Biochemist: The target is the divalent-cation tolerance protein CutA from unclassified Candidatus Omnitrophota, with this sequence: MRFVCVFTTAPQLTFARKLAGLLIEKKLAACVTLIPSVESHYFWKGKKEKSREVQLIIKTTQKQFKKIERFFKKNHPYEVPELIGLPVLSASKNYSSWILSVLSDD

The starting antibody Fv, numbered sequentially along each chain, is: VH: EVKLVESGGGLVQPGGSLRLSCATSGFNIIFYGFAWVRQPPGKALEWLAFIFGGAEIVTTDYSASVKGRFTISRDNSQSILYLQMNTLRAEDSATYYCAREVVRPNYYDYWGQGTLVTVSA VL: QVLMTQTPLSLPVSLGDQASISCRSSQSLQDENGFSDLEWYLQKPGQSPKLLIYKVSNRASGVPDRFSGSGSGTDFTLKISRVEAEDLGVYYCFQSTQPESTFGGGTKLEIK

The two are predicted to dock like this:
């Protein structure tokens, strides 16, 4: 079983909290960590842009990534949201067991 | 082509109600925020209400001048934004605009042409 | 509520002049990251507003480089390096750093 950290951003903390809550309720994530005040630098429509955002770090499994992608098509406010999965090289035994228990559909 | 078209303005008595519509086309409304902004004749712009979110998550906010009397909403299937205005007063007489917000970076990039509301006995 | 005060209320110019419009907020518009969500809009006679500047100094798409924005904290400025006839109208500053967003009272740019 492969664990992943999924990265996405949101424009406001109030929205990010609601998004995190739904990810947990729908068992798409075991844990969602919010970093409430980050600064993103990027190009958009040919212009250099800078924005304040909220970073979400979603702890889940690779199986759940496709479900999160489908969920974001309906619920993420950005047309092209950040959706990056980083493979977890190592997780402690107890933490791994906890993730699997929380995301179990059995 | 991005378009926003307000409608539903007109003459109404004090204490009455009116529902404004903002028909949108050329984009998917779930990826944008929207505001209602009014302008009394010869006066400054006044931000009134904001709606933002997707299918299952919706966030709204209101100015103190209209909170409890006005309700912003949207119908994603019809691509229409609404402003329900209750308990209207003479000072609510204005041209009402809807404006589209790009949520990142955040700014209002398209505005409708406005619809006139006159509250008069 | 954040009060936005614009000066002058009316700014008569000749074409080709430099114009400067001031916007002052009753509270700092600087967030924890040093950003200010301050915008400038132009409303030409009989038209709806149009975005000129966002986040203090970023020109919107299609806005000529003769427009520039600056400022921080509570004091912000819009400058037009060489006024053209299409620049005439009412300029509004707008803040959205606080939950209840507010416009300034407007500055009318008009021919002497």

Structural biologist: Every structure and outcome here is a computed prediction, and none rests on a binding measurement.

Biochemist: Take L:K55Y, in CDR-L2 of the antibody's light chain. The lysine only grazes the target's K50 and S51. What does tyrosine do?

Structural biologist: Predicted affinity stays about level. The ring brushes the same residues and R52, while L:E32 and L:Y54 gain hydrogen bonds to the target's S37 and K47. The position seems peripheral, and the starting design remains the reference.

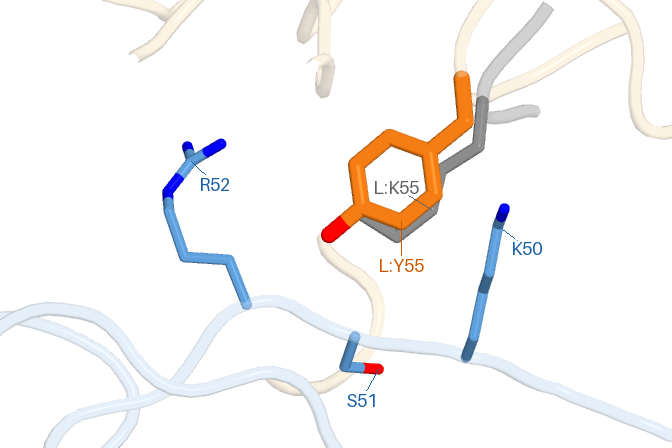
L:K55Y near target K50, S51 and R52, with the old side chain gray, the new one orange and target residues blue. Here and below, any dashes link polar atoms that lie close in one sampled model; some don't hold up in repeat predictions, and the text doesn't count them.

Biochemist: What about L:F35P with L:Y54F? The CDR-L1 phenylalanine lies against E39, K50, S51 and R52, and the framework tyrosine touches and hydrogen-bonds to E49.

Structural biologist: The pair is predicted to impair binding severely, and no reliable complex emerges. Proline removes a broad ring and constrains the backbone, while phenylalanine lacks the hydroxyl. Either could be responsible.

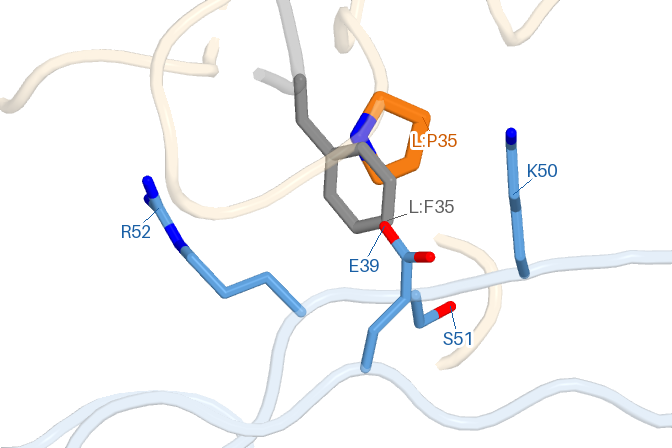
L:F35P with target E39, K50, S51 and R52.

Biochemist: L:D31 in CDR-L1 forms a salt bridge with R52. How does L:D31H fare?

Structural biologist: The modelled interaction is about as strong as before. Histidine rests against R52 and hydrogen-bonds to it, which may substitute for the charge pair. L:N33 loses its bond to S37, and the heavy chain's H:R104 leaves S51.

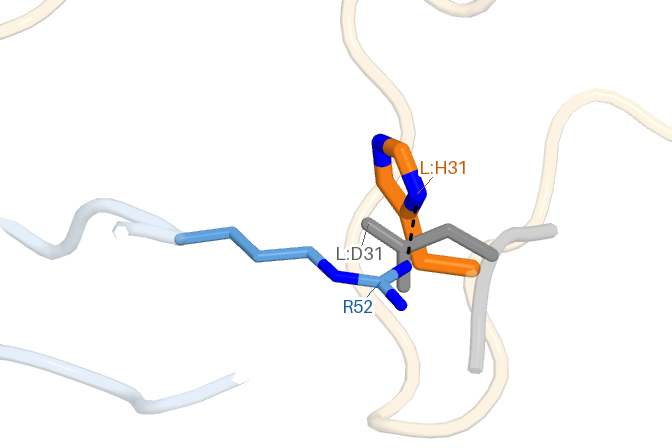
L:D31H beside target R52.

Biochemist: And L:Y54N alone, replacing the ring that leans on and bonds to E49?

Structural biologist: It matches the reference in silico. Asparagine loses the packing but keeps a hydrogen bond to E49, and L:N58 adds another. A smaller hydrogen-bond donor apparently suffices.

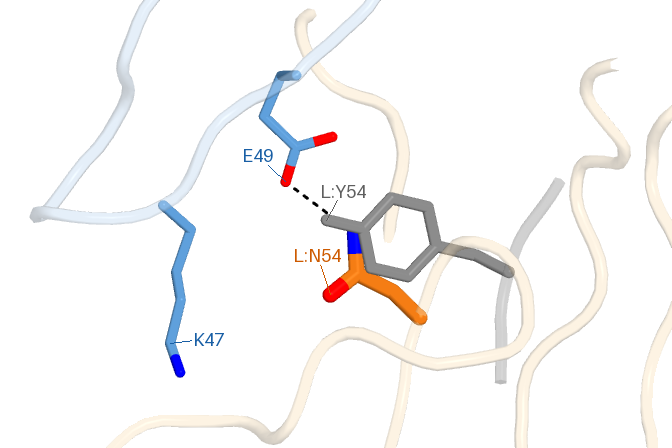
L:Y54N with target K47 and E49.

Biochemist: L:N33 in CDR-L1 hydrogen-bonds to S37. What happens with L:N33S?

Structural biologist: Predicted binding hardly changes. Serine gives up the bond and merely skims E39, so that bond probably contributes little.

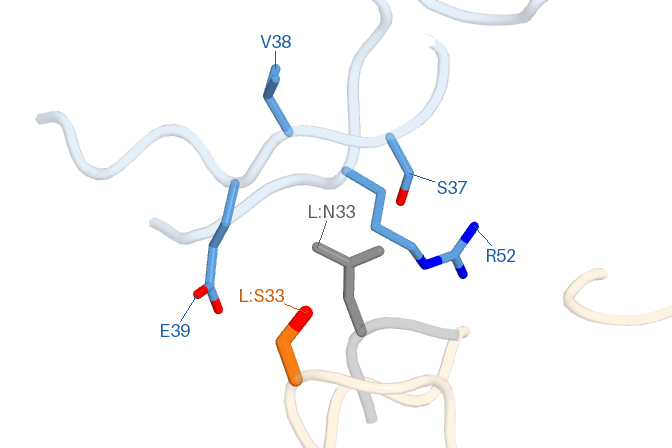
L:N33S with target S37, V38, E39 and R52.

Biochemist: In CDR-H2, H:F52 sits against P11, F15 and P77. What does H:F52M do?

Structural biologist: It is predicted to boost binding, and this design becomes the reference. Methionine keeps those contacts and reaches Q12 too. Its flexible, nonpolar chain may fit this hydrophobic patch better than a rigid ring. Elsewhere, L:E32 gains a hydrogen bond to S37, and H:A55 loses its backbone bond with K74.

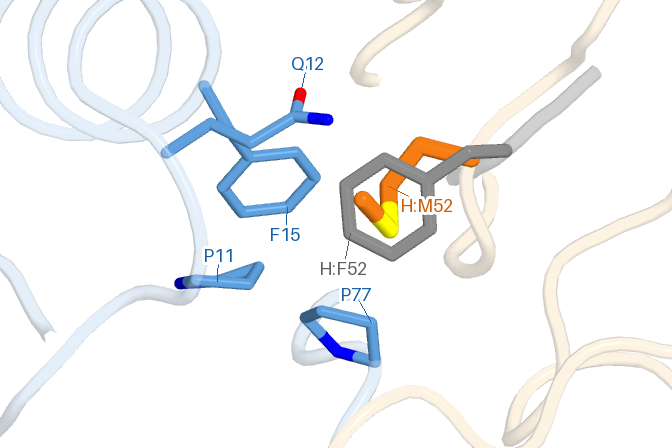
H:F52M among target P11, Q12, F15 and P77.

Biochemist: H:Y32 in CDR-H1 has only a glancing contact with P77. What about H:Y32W?

Structural biologist: The design performs much like the reference in silico. Tryptophan also just brushes P77, so its extra surface seems to go unused. At the target's R52, L:N33 gains contact and L:D37 loses its salt bridge.

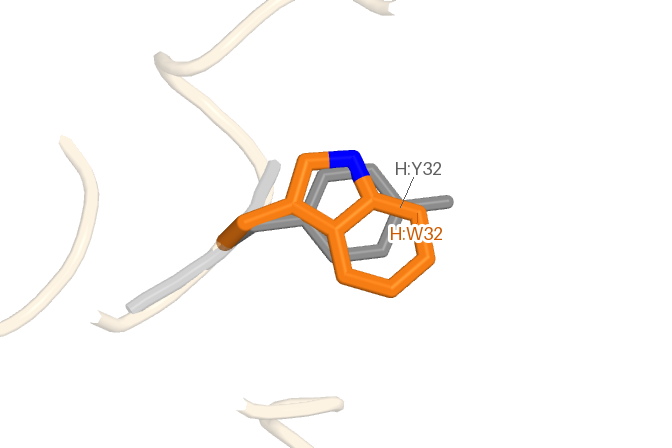
H:Y32W, with no target residue near enough to be drawn.

Biochemist: What if that CDR-L1 salt bridge to R52 is altered directly, by L:D37E?

Structural biologist: Predicted affinity is essentially unchanged. The longer glutamate makes no lasting target contact, which suggests the bridge is dispensable.

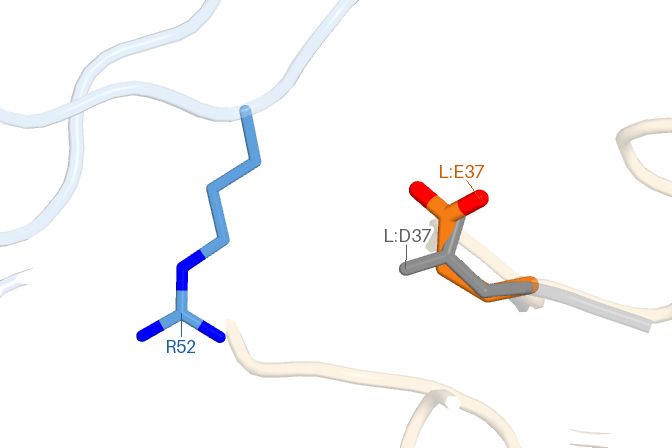
L:D37E near target R52.

Biochemist: H:I57 in CDR-H2 nestles against F15, K18, L19 and L22 on a target helix. How does H:I57T do?

Structural biologist: The modelled interaction gets much weaker. Threonine keeps F15 and hydrogen-bonds to the backbone of N75, but loses K18, L19 and L22. A small polar side chain probably cannot make up for the hydrophobic surface that isoleucine buries.

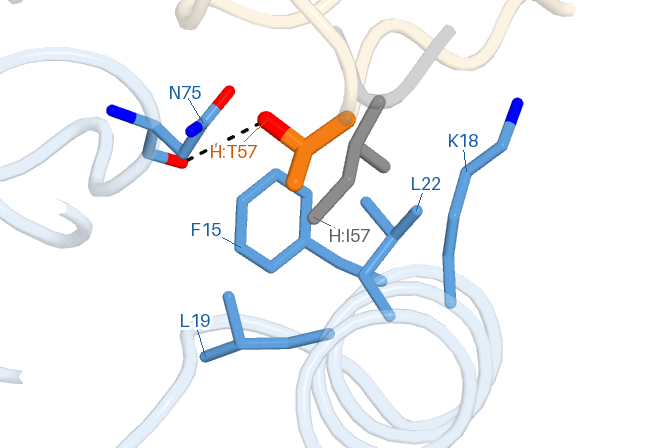
H:I57T with target F15, K18, L19, L22 and N75.

Biochemist: In the same loop, H:G53 lightly touches F15 and P77. What comes of H:G53L?

Structural biologist: Predicted affinity decreases sharply, and the antibody has no dependable placement on the target. Leucine may not fit, or the loop may need a backbone shape that favors glycine.

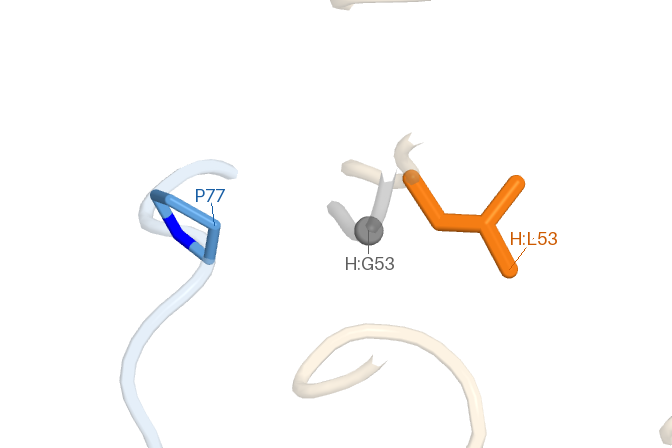
H:G53L near target P77.

Biochemist: H:P105 in CDR-H3 rests on W44 and E49. What about H:P105K?

Structural biologist: It underperforms in silico. Lysine forms a salt bridge with E49 but leaves W44. Despite new hydrogen bonds elsewhere, packing is lost between H:M52 and P77, H:R104 and E53, and L:Y54 and E49. An exposed charge pair may not repay those losses.

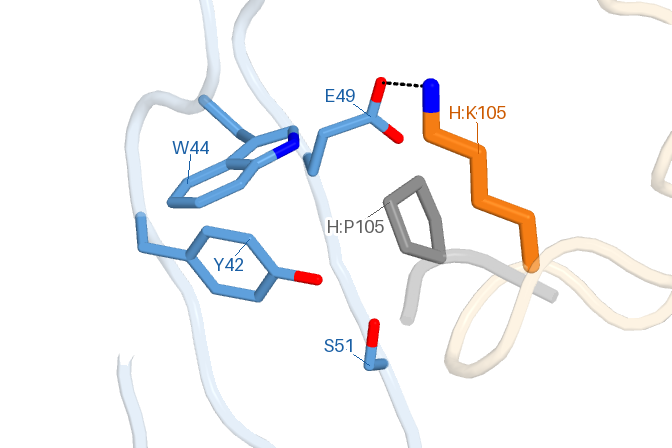
H:P105K with target Y42, W44, E49 and S51.

Biochemist: Consider H:G54I with H:V102F. The CDR-H2 glycine skims K74, N75 and P77, and the CDR-H3 valine has no consistent target contact.

Structural biologist: Together they are predicted to diminish binding greatly. Isoleucine presses on K74, phenylalanine just reaches W44 and K45, and H:M52 loses P77. Crowding at the glycine site is plausible, but the replacements cannot be separated.

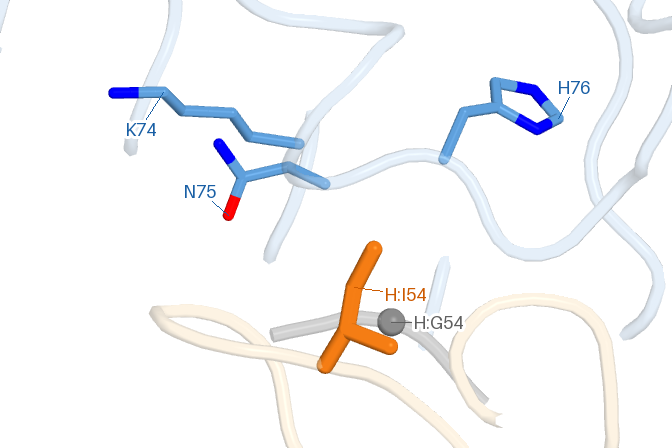
H:G54I with target K74, N75 and H76.

Biochemist: And H:G54E with L:D37E, replacing that same glycine and the aspartate paired with R52?

Structural biologist: The modelled interaction becomes far weaker. H:E54 touches K74 without forming a salt bridge, and L:E37 again makes no stable contact. Since L:D37E alone is neutral, H:G54E is the likely cause. Both designs that replace this glycine suffer, suggesting that the loop needs its compactness or backbone freedom.

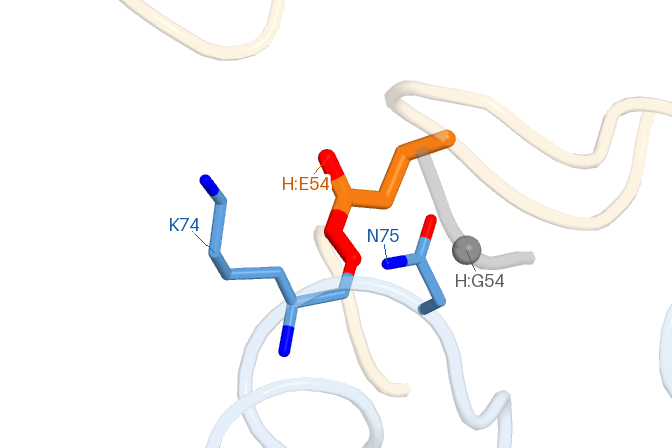
H:G54E with target K74 and N75.

Biochemist: In the reference, L:E32 of CDR-L1 touches and hydrogen-bonds to S37. What does L:E32T do?

Structural biologist: Predicted affinity holds roughly steady. Threonine only grazes S37, while L:N33 gains contact with R52. Bonding to S37 again looks optional.

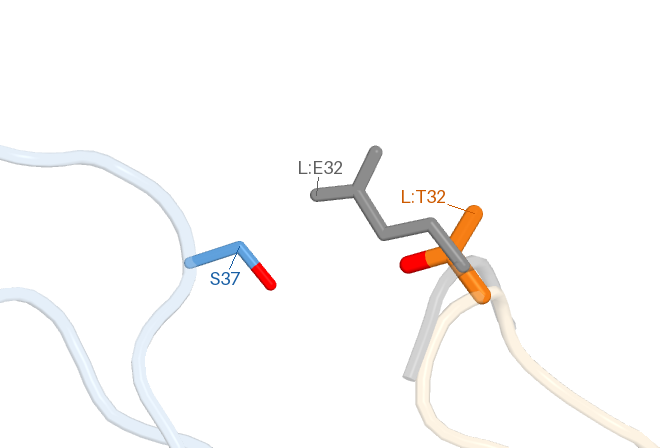
L:E32T beside target S37.

Biochemist: What about H:F31K with H:P105V? The CDR-H1 phenylalanine lies on Y78 and E79, and the proline on W44 and E49.

Structural biologist: Predicted affinity increases, making this design the reference. Lysine keeps Y78 and E79 and hydrogen-bonds to the backbone of F72, H76 and Y78. Those carbonyls, around the end of a helix, should suit a positive amino group. H:Y32 now bonds to E79, and H:A55 regains its backbone bond with K74. Valine keeps E49 but loses W44. The lysine is an attractive explanation, though neither replacement appears alone.

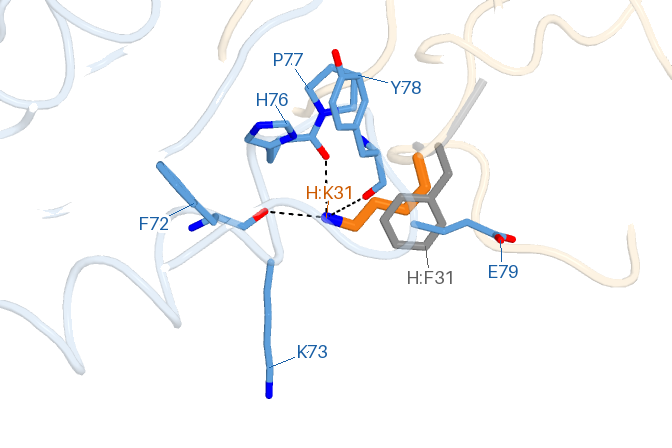
H:F31K with target F72, K73, H76, P77, Y78 and E79.

Biochemist: Now H:R104Y with L:F35I. The CDR-H3 arginine lies against Y42 and Y78, forms a salt bridge with E53 and bonds through its backbone to S51. The phenylalanine currently touches E39 and K50.

Structural biologist: This design underperforms badly in silico. Tyrosine keeps the packing and backbone bond and adds W44, but cannot form the salt bridge. Isoleucine touches K50, S51 and R52, leaving E39. Other CDR-H3 residues gain contact with W44, while H:V105 loses E49 and L:D31 loses packing against R52. The missing charge or the missing light-chain ring could each explain the drop.

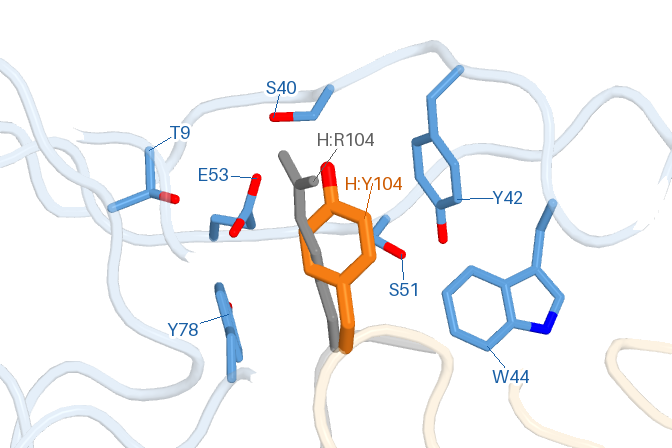
H:R104Y with target T9, S40, Y42, W44, S51, E53 and Y78.

Biochemist: Next door, H:V103 contacts P11, P77 and Y78. How does H:V103P fare?

Structural biologist: It is predicted to impair binding. Proline retains only Y78, and packing also lapses between H:Y32 and E79, H:M52 and P77, and H:A55 and K74. Its constrained backbone may shift the loop and unsettle neighboring contacts.

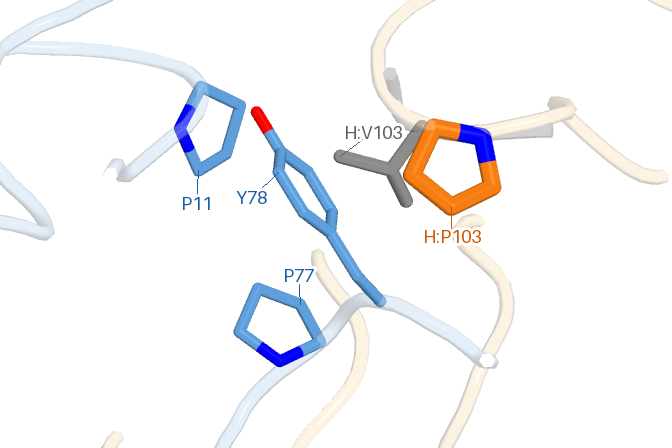
H:V103P with target P11, P77 and Y78.

Biochemist: Which design is best overall?

Structural biologist: The one carrying H:F52M, H:F31K and H:P105V. It far outperforms the start in silico, and its interface is modelled with confidence. Its sequence is: VH: EVKLVESGGGLVQPGGSLRLSCATSGFNIIKYGFAWVRQPPGKALEWLAFIMGGAEIVTTDYSASVKGRFTISRDNSQSILYLQMNTLRAEDSATYYCAREVVRVNYYDYWGQGTLVTVSA VL: QVLMTQTPLSLPVSLGDQASISCRSSQSLQDENGFSDLEWYLQKPGQSPKLLIYKVSNRASGVPDRFSGSGSGTDFTLKISRVEAEDLGVYYCFQSTQPESTFGGGTKLEIK

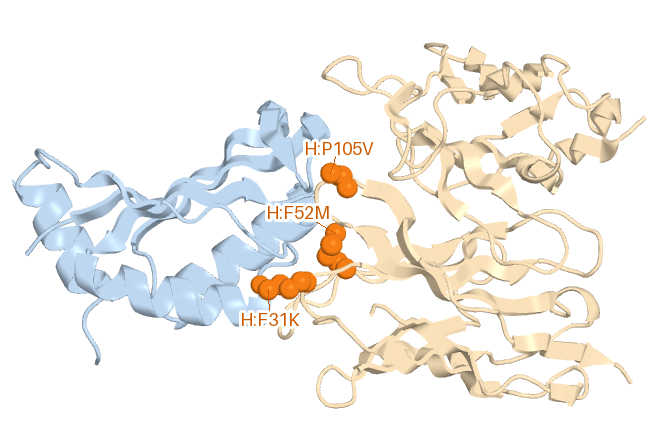
The whole final complex, with the target pale blue, the binder pale orange and side chains that differ from the start as orange spheres.

Biochemist: So what does this target want from a binder?

Structural biologist: The predictions favor nonpolar heavy-chain side chains on the patch formed by the target's P11, F15, L19, L22 and P77: methionine at H:52, isoleucine at H:57 and valine at H:103. They also favor lysine at H:31, facing the backbone around H76, together with valine at H:105. H:R104, paired with E53, and the ring of L:F35 are worth keeping, although the evidence for each comes only from double replacements.

The light chain's polar contacts with S37 and R52 tolerate individual changes but yield no predicted gain, and L:54 accepts a smaller hydrogen-bond donor for E49. The predictions argue against replacing H:G53 or H:G54 with large side chains, and against threonine at H:57, proline at H:103 and lysine at H:105. Here a new hydrogen bond or salt bridge does not appear to compensate for lost hydrophobic packing.